Q: Which surface of this target, a GbsR/MarR family transcriptional regulator from Devosiaceae, does the nanobody cover?
The target sequence, possibly a single domain: MNDAADKFIEKMGLVSQGEGGPRIAGRIFGLMIVEGRAFSLQEIAERLEISKASASTNARLLANRGVLRLTSRKGVRQDFYELVPDPYRQMIQTVSEGMASIATEIAEAEADFPEDESGAKTRVRELVAFYRETADVFAAWAAKSQPGSKPR
The starting nanobody: QVQLQESGGGLVQAGGSLRLSCAASGSLSSLYLMGWYRQAPGKEREFVAGILSTGTELYADSVKGRFTISRDNAKNTVYLQMNSLKPEDTAVYYCAVLDFPEFGLFAPPIVIRIYWGQGTQVTVSS

A model of the two together, with the target as the first chain:
């Protein structure tokens, strides 16, 4: 492992932290970019000098965002994580799907609100609209993105 | 605060064309989308087309190939060229700016601010 790779990994940790995310998630993402292969939780923990529990929590967080995927190998019990193809498009698609799902959940709750003078039902309805409208933009963005056309 | 000035719209026969414009003033982050939503009577507001600050053009499936969005960066103005108009395109068209001051891979939820124009009527007669 060269010095530039180690510096990049730590820089990605700071990027994650500056975005309000966990530093370890950024370091795991950086490791995956530099190495370009699947890692077990044990390997992640050893390479980043973190606990296996921290590796598990943060790898699952990145998988939930659609940038890592869980894989397994035939005859091997332990789980491996790797970058998805085109992780930026996948993240945008995951954001769109999440916002649409939240809109559906809130709309179901909104249906239980009475039309009354409090204005609560109207404010909940406006929240549903926000999630739906935003989800549409992210869906269009994800559909337009292609592997060779994304900015670096 | 972002302020939007819309123009264009009107009545047109099916198959005809219209051009909408929207000028934005105020502070925007480095990543934002300018574009249009529309709302037909009795329907929910829907995304039509937009252009990201990066230059990427986005279109709803219902308008692809018929509508073209473009931007004049010097005036911070976007234009929606609407060709081959159909009666189902009849709606109030709202200019919108979606500003993403905090957008990143690691920070869900993403912070989004939406600014709306006053709307302009487009009516397509059969």
């Amino acid at each position: 492992m060269n010095d530039a790779a180690d510096k990049f990994i730590e820089k990605m940790g700071l990027v994650s932290q500056g975005e309000g995310g966990p530093r370890i998630a950024g370091r795991i993402f950086g490791l995956m970019i530099v190495e370009g292969r699947a890692f077990s939780l044990q390997e992640i923990a050893e390479r980043l000098e973190i606990s296996k529990a921290s590796a598990s929590t943060n790898a699952r967080l990145l998988a939930n965002r659609g940038v890592l995927r869980l894989t397994s190998r035939k005859g091997v019990r332990q789980d491996f994580y790797e970058l998805v193809p085109d992780p930026y498009r996948q993240m945008i698609q995951t954001v769109s799907e999440g916002m649409a799902s939240i809109a559906t959940e809130i709309a179901e709750a909104e249906a239980d609100f009475p039309e009354d003078e409090s204005g609560a039902k109207t404010r909940v309805r406006e929240l549903v609209a926000f999630y739906r409208e935003t989800a549409d933009v992210f869906a269009a963005w994800a559909a337009k993105s292609q592997p060779g056309s994304k900015p670096r | 605060q972002v302020q939007l000035q819309e123009s264009g719209g009107g009545l047109v026969q099916a198959g005809g064309s219209l051009r909408l414009s929207c000028a934005a003033s105020g502070s925007l982050s480095s990543l934002y989308l300018m574009g249009w939503y529309r709302q037909a009577p009795g329907k929910e507001r829907e995304f039509v087309a937009g252009i990201l600050s990066t230059g990427t053009e986005l279109y709803a499936d219902s308008v692809k190939g018929r509508f073209t969005i473009s931007r004049d960066n010097a005036k911070n103005t976007v234009y929606l060229q609407m060709n081959s108009l159909k009666p189902e395109d009849t709606a109030v068209y709202y200019c919108a700016v979606l500003d993403f001051p905090e957008f990143g891979l690691f920070a869900p939820p993403i912070v989004i601010r939406i600014y709306w124009g006053q709307g302009t009527q487009v009516t397509v007669s059969s």

A: It covers a mostly helical surface of hydrophobic side chains interspersed with charged ones. CDR3 reaches helices from both ends of the target chain, while CDR1, CDR2 and the framework lie along the C-terminal helix. Residues are numbered sequentially along each chain, not by an antibody scheme. All structures here, and all verdicts on binding, are computed rather than measured.

Q: In the binder's CDR3, Pro108 rests on the target's Arg65, and Ile112 on its Met99, Phe130, Thr134 and Phe138. What does Pro108Glu+Ile112Leu do?

A: Predicted binding is weaker than at the start, and the model finds no reliable pose. Leucine may fit that hydrophobic patch less well, or losing proline may loosen the loop, but the two effects cannot be separated.

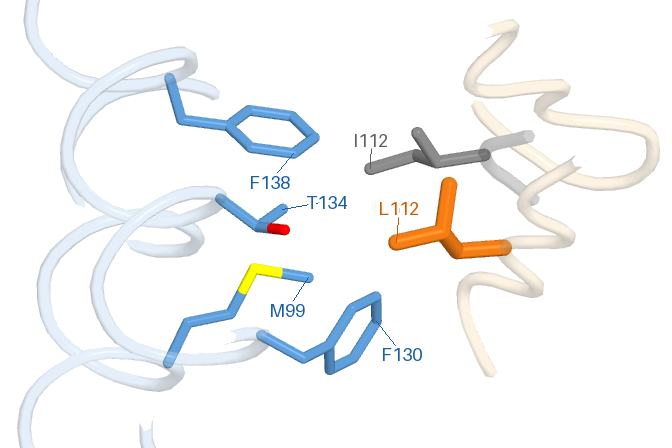
Ile112Leu beside Met99, Phe130, Thr134 and Phe138, with the old side chain gray, the new one orange and target residues blue. The close-ups each come from a single predicted structure, whose polar contacts are dashed; the description keeps to bonds found in a majority of the models.

Q: Leu105 in CDR3 contacts the target's Phe29, Val67, Tyr88 and Met91, and its backbone hydrogen-bonds to Glu19. How does Leu105Met fare?

A: Computed binding goes up, making this the best design so far. Met105 keeps those contacts except Met91 and adds a backbone hydrogen bond to the target's Arg65. Its flexible, unbranched side chain probably lets the loop settle while still filling a hydrophobic site.

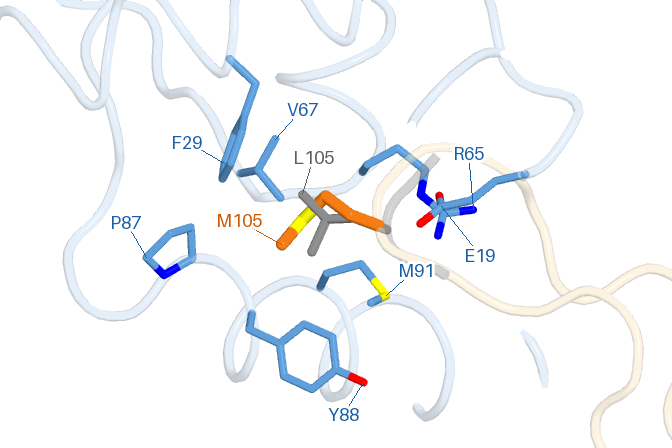
Leu105Met among target residues including Glu19, Phe29, Arg65, Val67 and Tyr88.

Q: Keeping Met105, what about Leu58Phe+Phe106Ser? Leu58 in CDR2 lies against the target's Ala140, Trp141 and Lys144. Phe106 in CDR3 sits among its Met12, Ser16, Ala25, Gly26, Phe29 and Leu62, with a backbone hydrogen bond to Glu19.

A: This design is far less likely to bind, by the model, and has no dependable pose. Serine would leave most of the ring's pocket empty, though either mutation could be responsible.

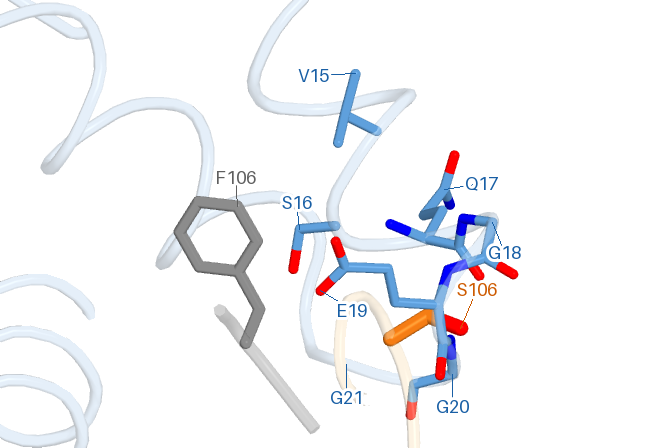
Phe106Ser near the target's Val15, Ser16 and Glu19, with the variant laid onto the earlier design's pose.

Q: And Leu58Phe alone, at that same contact with Ala140, Trp141 and Lys144?

A: Predicted binding is much weaker than for the best design so far, again without a trustworthy pose. A rigid ring may be too bulky against the helix. Since this mutation does such damage by itself, the previous pair says little about Ser106.

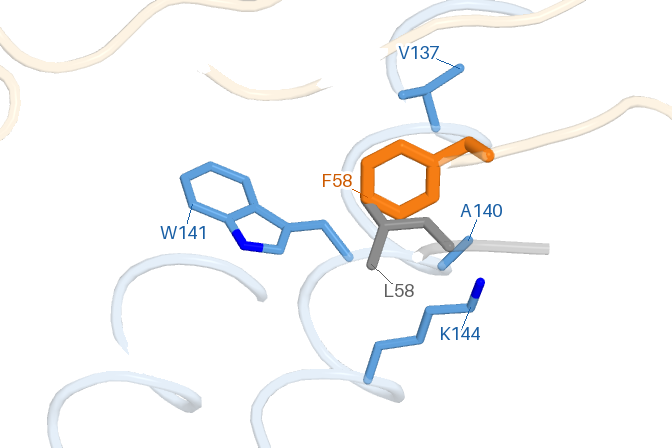
Leu58Phe beside the target's Val137, Ala140, Trp141 and Lys144.

Q: In CDR3 of the best design so far, Phe100 touches the target's Phe138 and Pro109 its Val95. What follows from Phe100Pro+Pro109Ile?

A: The pair is expected to hurt badly, and no convincing complex emerges. Adding one proline and removing another changes where the backbone can bend, which could reshape the loop. Neither mutation can be singled out.

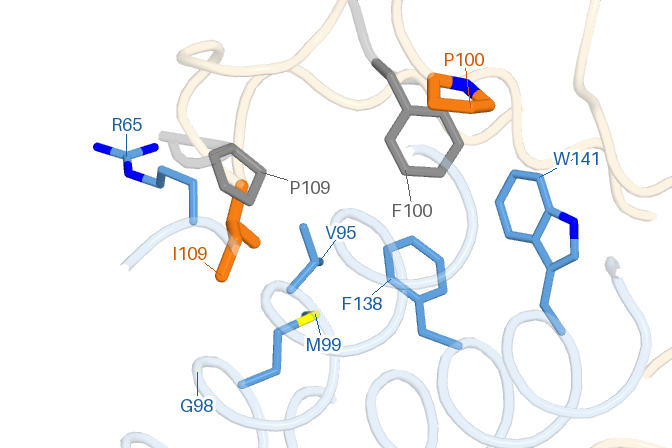
Phe100Pro and Pro109Ile with target residues including Val95, Met99, Phe138 and Trp141.

Q: Phe103 in CDR3 nestles against the target's Met91, Phe138 and Trp141. What happens with Phe103Val?

A: Computed binding drops sharply, and the binder's placement becomes uncertain. Valine is hydrophobic but probably too short to span a methionine and two aromatic rings.

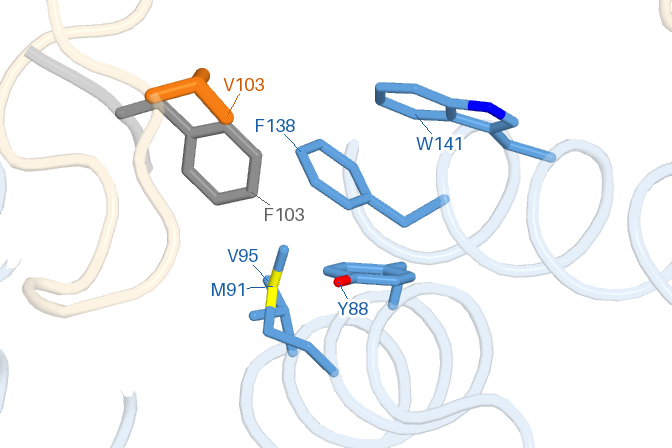
Phe103Val among target residues including Met91, Phe138 and Trp141.

Q: Phe103Leu+Phe106Tyr changes both that ring and the one enclosed by the target's Met12, Ala25, Phe29, Leu62 and their neighbors. How does it compare?

A: Predicted binding is far weaker, with no credible pose. Leucine lacks the flat aromatic face, and tyrosine brings a hydroxyl into a largely nonpolar pocket. Either or both could account for the loss.

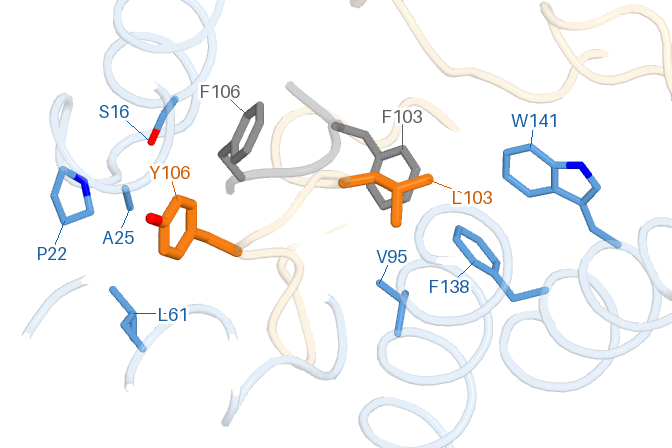
Phe103Leu and Phe106Tyr with target residues including Ser16, Ala25, Phe138 and Trp141.

Q: Leu52 in CDR2 leans on the target's Trp141, while Pro108 now only grazes its Arg65. What does Leu52Tyr+Pro108Asp do?

A: By the model, the design is much less likely to bind, and its pose is unresolved. Tyrosine might crowd the tryptophan, or aspartate might alter the loop; this design alone cannot distinguish them.

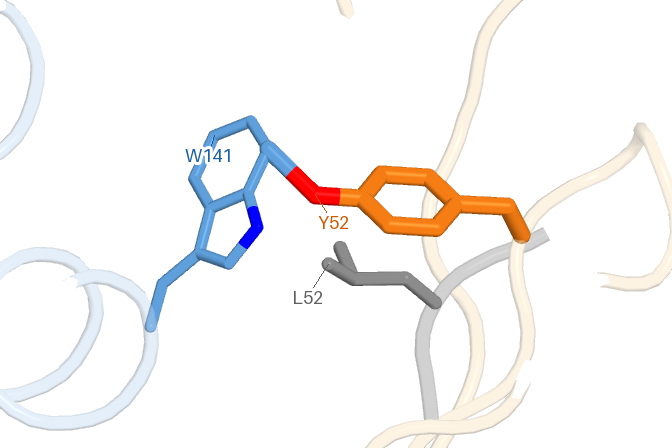
Leu52Tyr beside the target's Trp141.

Q: What about Phe106Glu alone, replacing the ring held between the target's Met12, Ala25, Phe29 and Leu62?

A: It is expected to hurt severely, and the model cannot place the binder with confidence. Burying a carboxylate among nonpolar groups is costly, and the target's nearby Glu19 may add repulsion.

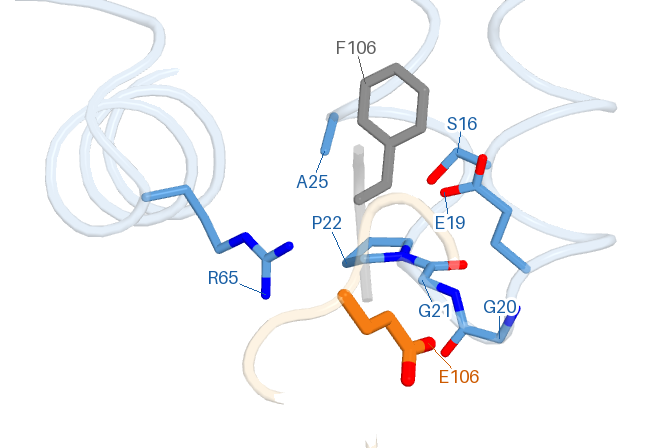
Phe106Glu near the target's Ser16, Glu19, Ala25 and Arg65, with the variant laid onto the earlier design's pose.

Q: And Phe106Thr, an uncharged residue in the same pocket?

A: Computed binding falls steeply here too, leaving no reliable pose. Charge therefore cannot be the whole explanation: small, polar threonine presumably fails to replace the ring's packing.

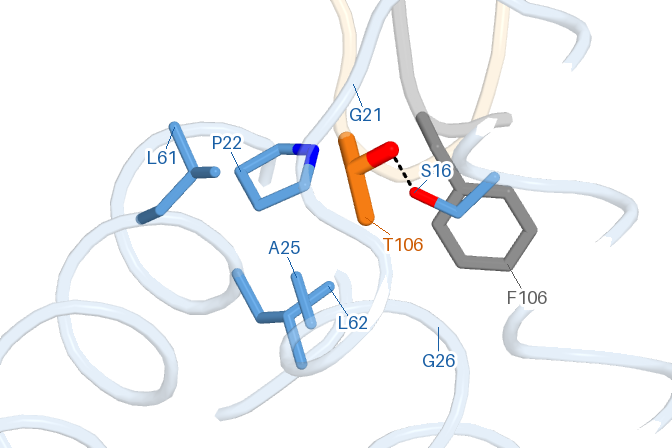
Phe106Thr among target residues including Ser16, Ala25, Gly26 and Leu62.

Q: In CDR3, Phe100 contacts the target's Phe138, and Glu102 has no consistent partner. How does Phe100Leu+Glu102Lys turn out?

A: Predicted binding is stronger, so this becomes the best design so far. Leu100 retains the Phe138 contact, and Lys102 brushes the target's Glu19. The binder's Ile110 also takes over from Pro109 against the target's Val95. A positive charge near Glu19 plausibly suits the site better than a negative one, but the contact is faint and the credit belongs to the pair.

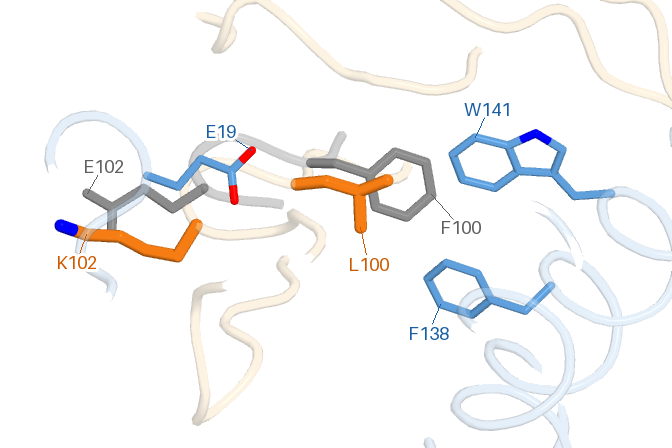
Phe100Leu and Glu102Lys beside the target's Glu19, Phe138 and Trp141.

Q: With Leu100, Lys102 and Met105 carried forward, what about Leu33Asn? This CDR1 leucine makes only slight contact with the target's Val137.

A: The design is far less likely to bind, by the model, and lacks a dependable pose. So light a contact does not explain that. Leu33 may support neighboring binder loops in a way that polar asparagine cannot.

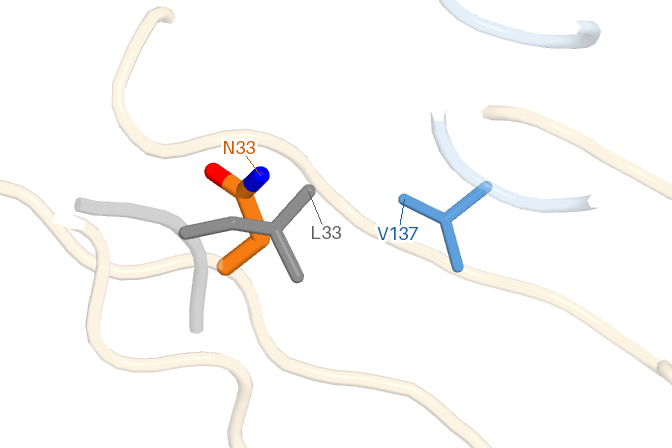
Leu33Asn beside the target's Val137.

Q: And Leu33Gly, which removes the side chain near Val137 altogether?

A: Predicted binding is again much weaker, with the pose undetermined. Both replacements take away hydrophobic bulk, which fits a supporting role for leucine without proving it.

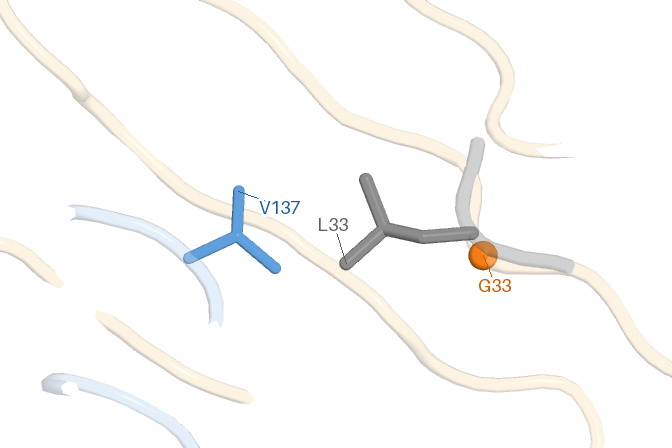
Leu33Gly near the target's Val137, with the variant laid onto the earlier design's pose.

Q: Pro108 still just skims the target's Arg65. What does Pro108Asp do alone in the best design so far?

A: It is expected to help, and this is now the best design so far. Asp108 lies against the target's Leu61, with no salt bridge to Arg65 evident. The binder's Leu98 gains contact with the target's Thr134, Leu100 reaches Trp141, and Lys102 hydrogen-bonds to the backbone of Gly20, while Ile110 leaves Val95. Removing proline may let CDR3 reseat itself. This casts suspicion on Leu52Tyr in the earlier pair, although that design also lacked Leu100 and Lys102.

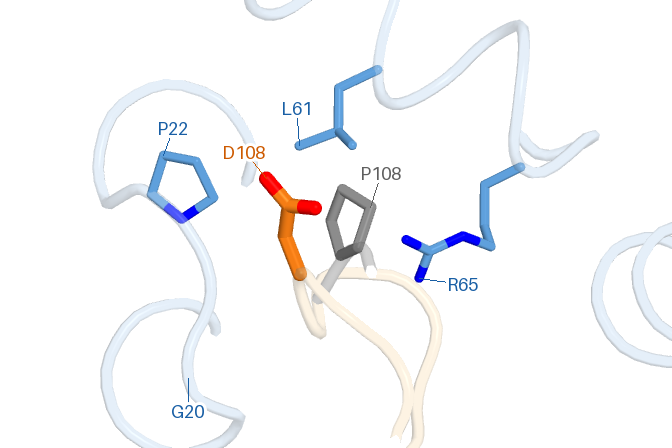
Pro108Asp with the target's Gly20, Pro22, Leu61 and Arg65.

Q: With Asp108 retained, Phe106 contacts the target's Met12, Val15, Ser16, Glu19, Ala25, Gly26, Phe29 and Leu62. What is the effect of Phe106Ile?

A: Computed binding goes down a long way, and no convincing pose remains. Hydrophobicity alone appears insufficient. Taken together, the replacements here suggest a pocket matched to phenylalanine's size and flat, nonpolar shape.

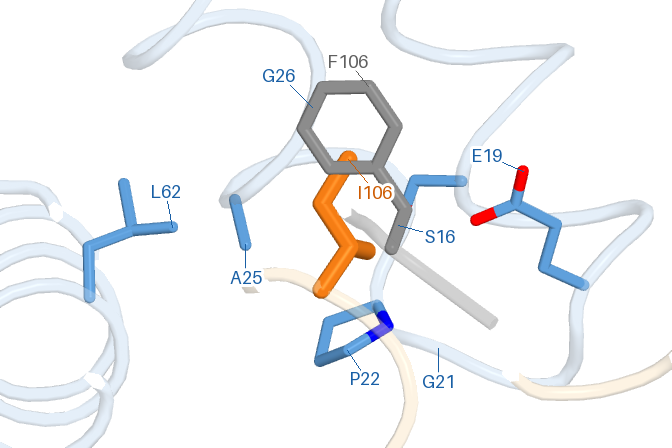
Phe106Ile among target residues including Ser16, Glu19, Ala25, Gly26 and Leu62.

Q: Ala107 in CDR3 hydrogen-bonds through its backbone to the target's Arg65. How does Ala107Tyr fare?

A: Predicted binding is far weaker. Tyr107 lies on the target's Glu19 and Gly20, and the Arg65 bond disappears. In the framework, Tyr37 loses its hydrogen bond to the backbone of the target's Glu133 and Arg45 its salt bridge to that residue, while Phe47 gains a backbone hydrogen bond to it. The binder's Leu98 leaves Thr134, and Leu100 regains Phe138. The large ring seems to shift the whole binder at the expense of its polar anchors.

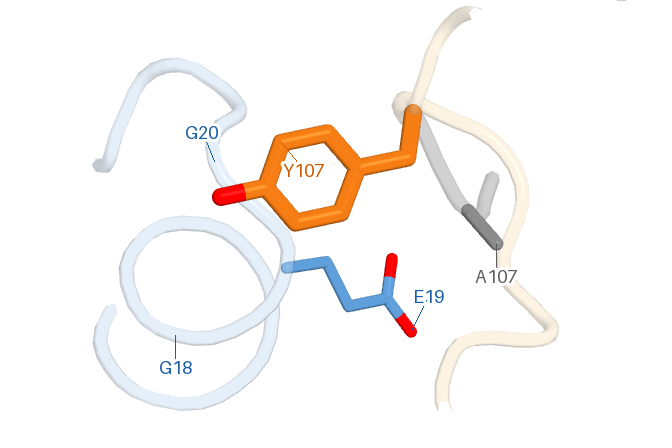
Ala107Tyr beside the target's Gly18, Glu19 and Gly20, with the old binder laid onto the new pose.

Q: Which design is best overall?

A: The one carrying Phe100Leu+Glu102Lys+Leu105Met+Pro108Asp. Its predicted binding is far stronger than the starting nanobody's, and its interface is modelled with confidence.
Its sequence: QVQLQESGGGLVQAGGSLRLSCAASGSLSSLYLMGWYRQAPGKEREFVAGILSTGTELYADSVKGRFTISRDNAKNTVYLQMNSLKPEDTAVYYCAVLDLPKFGMFADPIVIRIYWGQGTQVTVSS

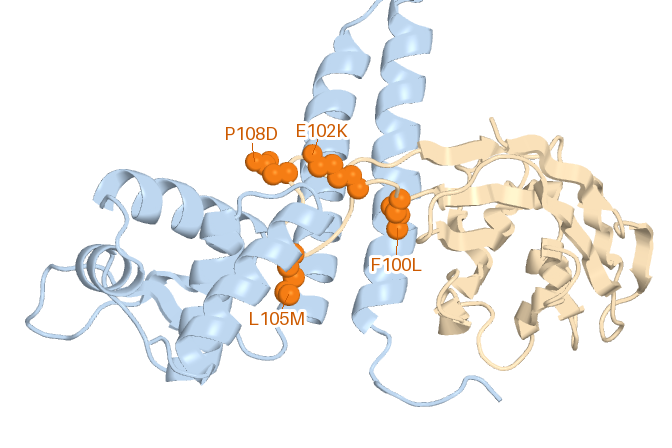
The whole final complex, with the target pale blue, the binder pale orange and side chains that differ from the start as orange spheres.

Q: What does this target want from a binder?

A: The predictions favor two phenylalanines in CDR3: Phe106 in the pocket around the target's Met12, Ala25, Phe29 and Leu62, and Phe103 against its Met91, Phe138 and Trp141. Between them, flexible Met105 suits the patch around the target's Phe29, Val67 and Tyr88. Small Ala107 and aspartate at 108 are favored, as is Leu100 paired with Lys102. The loop's backbone supplies hydrogen bonds to the target's Glu19 and Arg65.

Along the C-terminal helix, the modelled interface uses aliphatic side chains, with the binder's Leu31, Leu52 and Leu58 on Trp141 and its Ile112 and Ile114 on Phe130. Framework Glu44 and Arg45 form salt bridges with the target's Arg132 and Glu133, respectively, and Tyr37 bonds to the backbone of Glu133. Of these, only Leu58 is probed by a single mutation.

The predictions argue against shrinking either phenylalanine, putting polar or charged groups at binder position 106, adding aromatic bulk at 58 or 107, and stripping the hydrophobic side chain from 33, however little of the target it touches.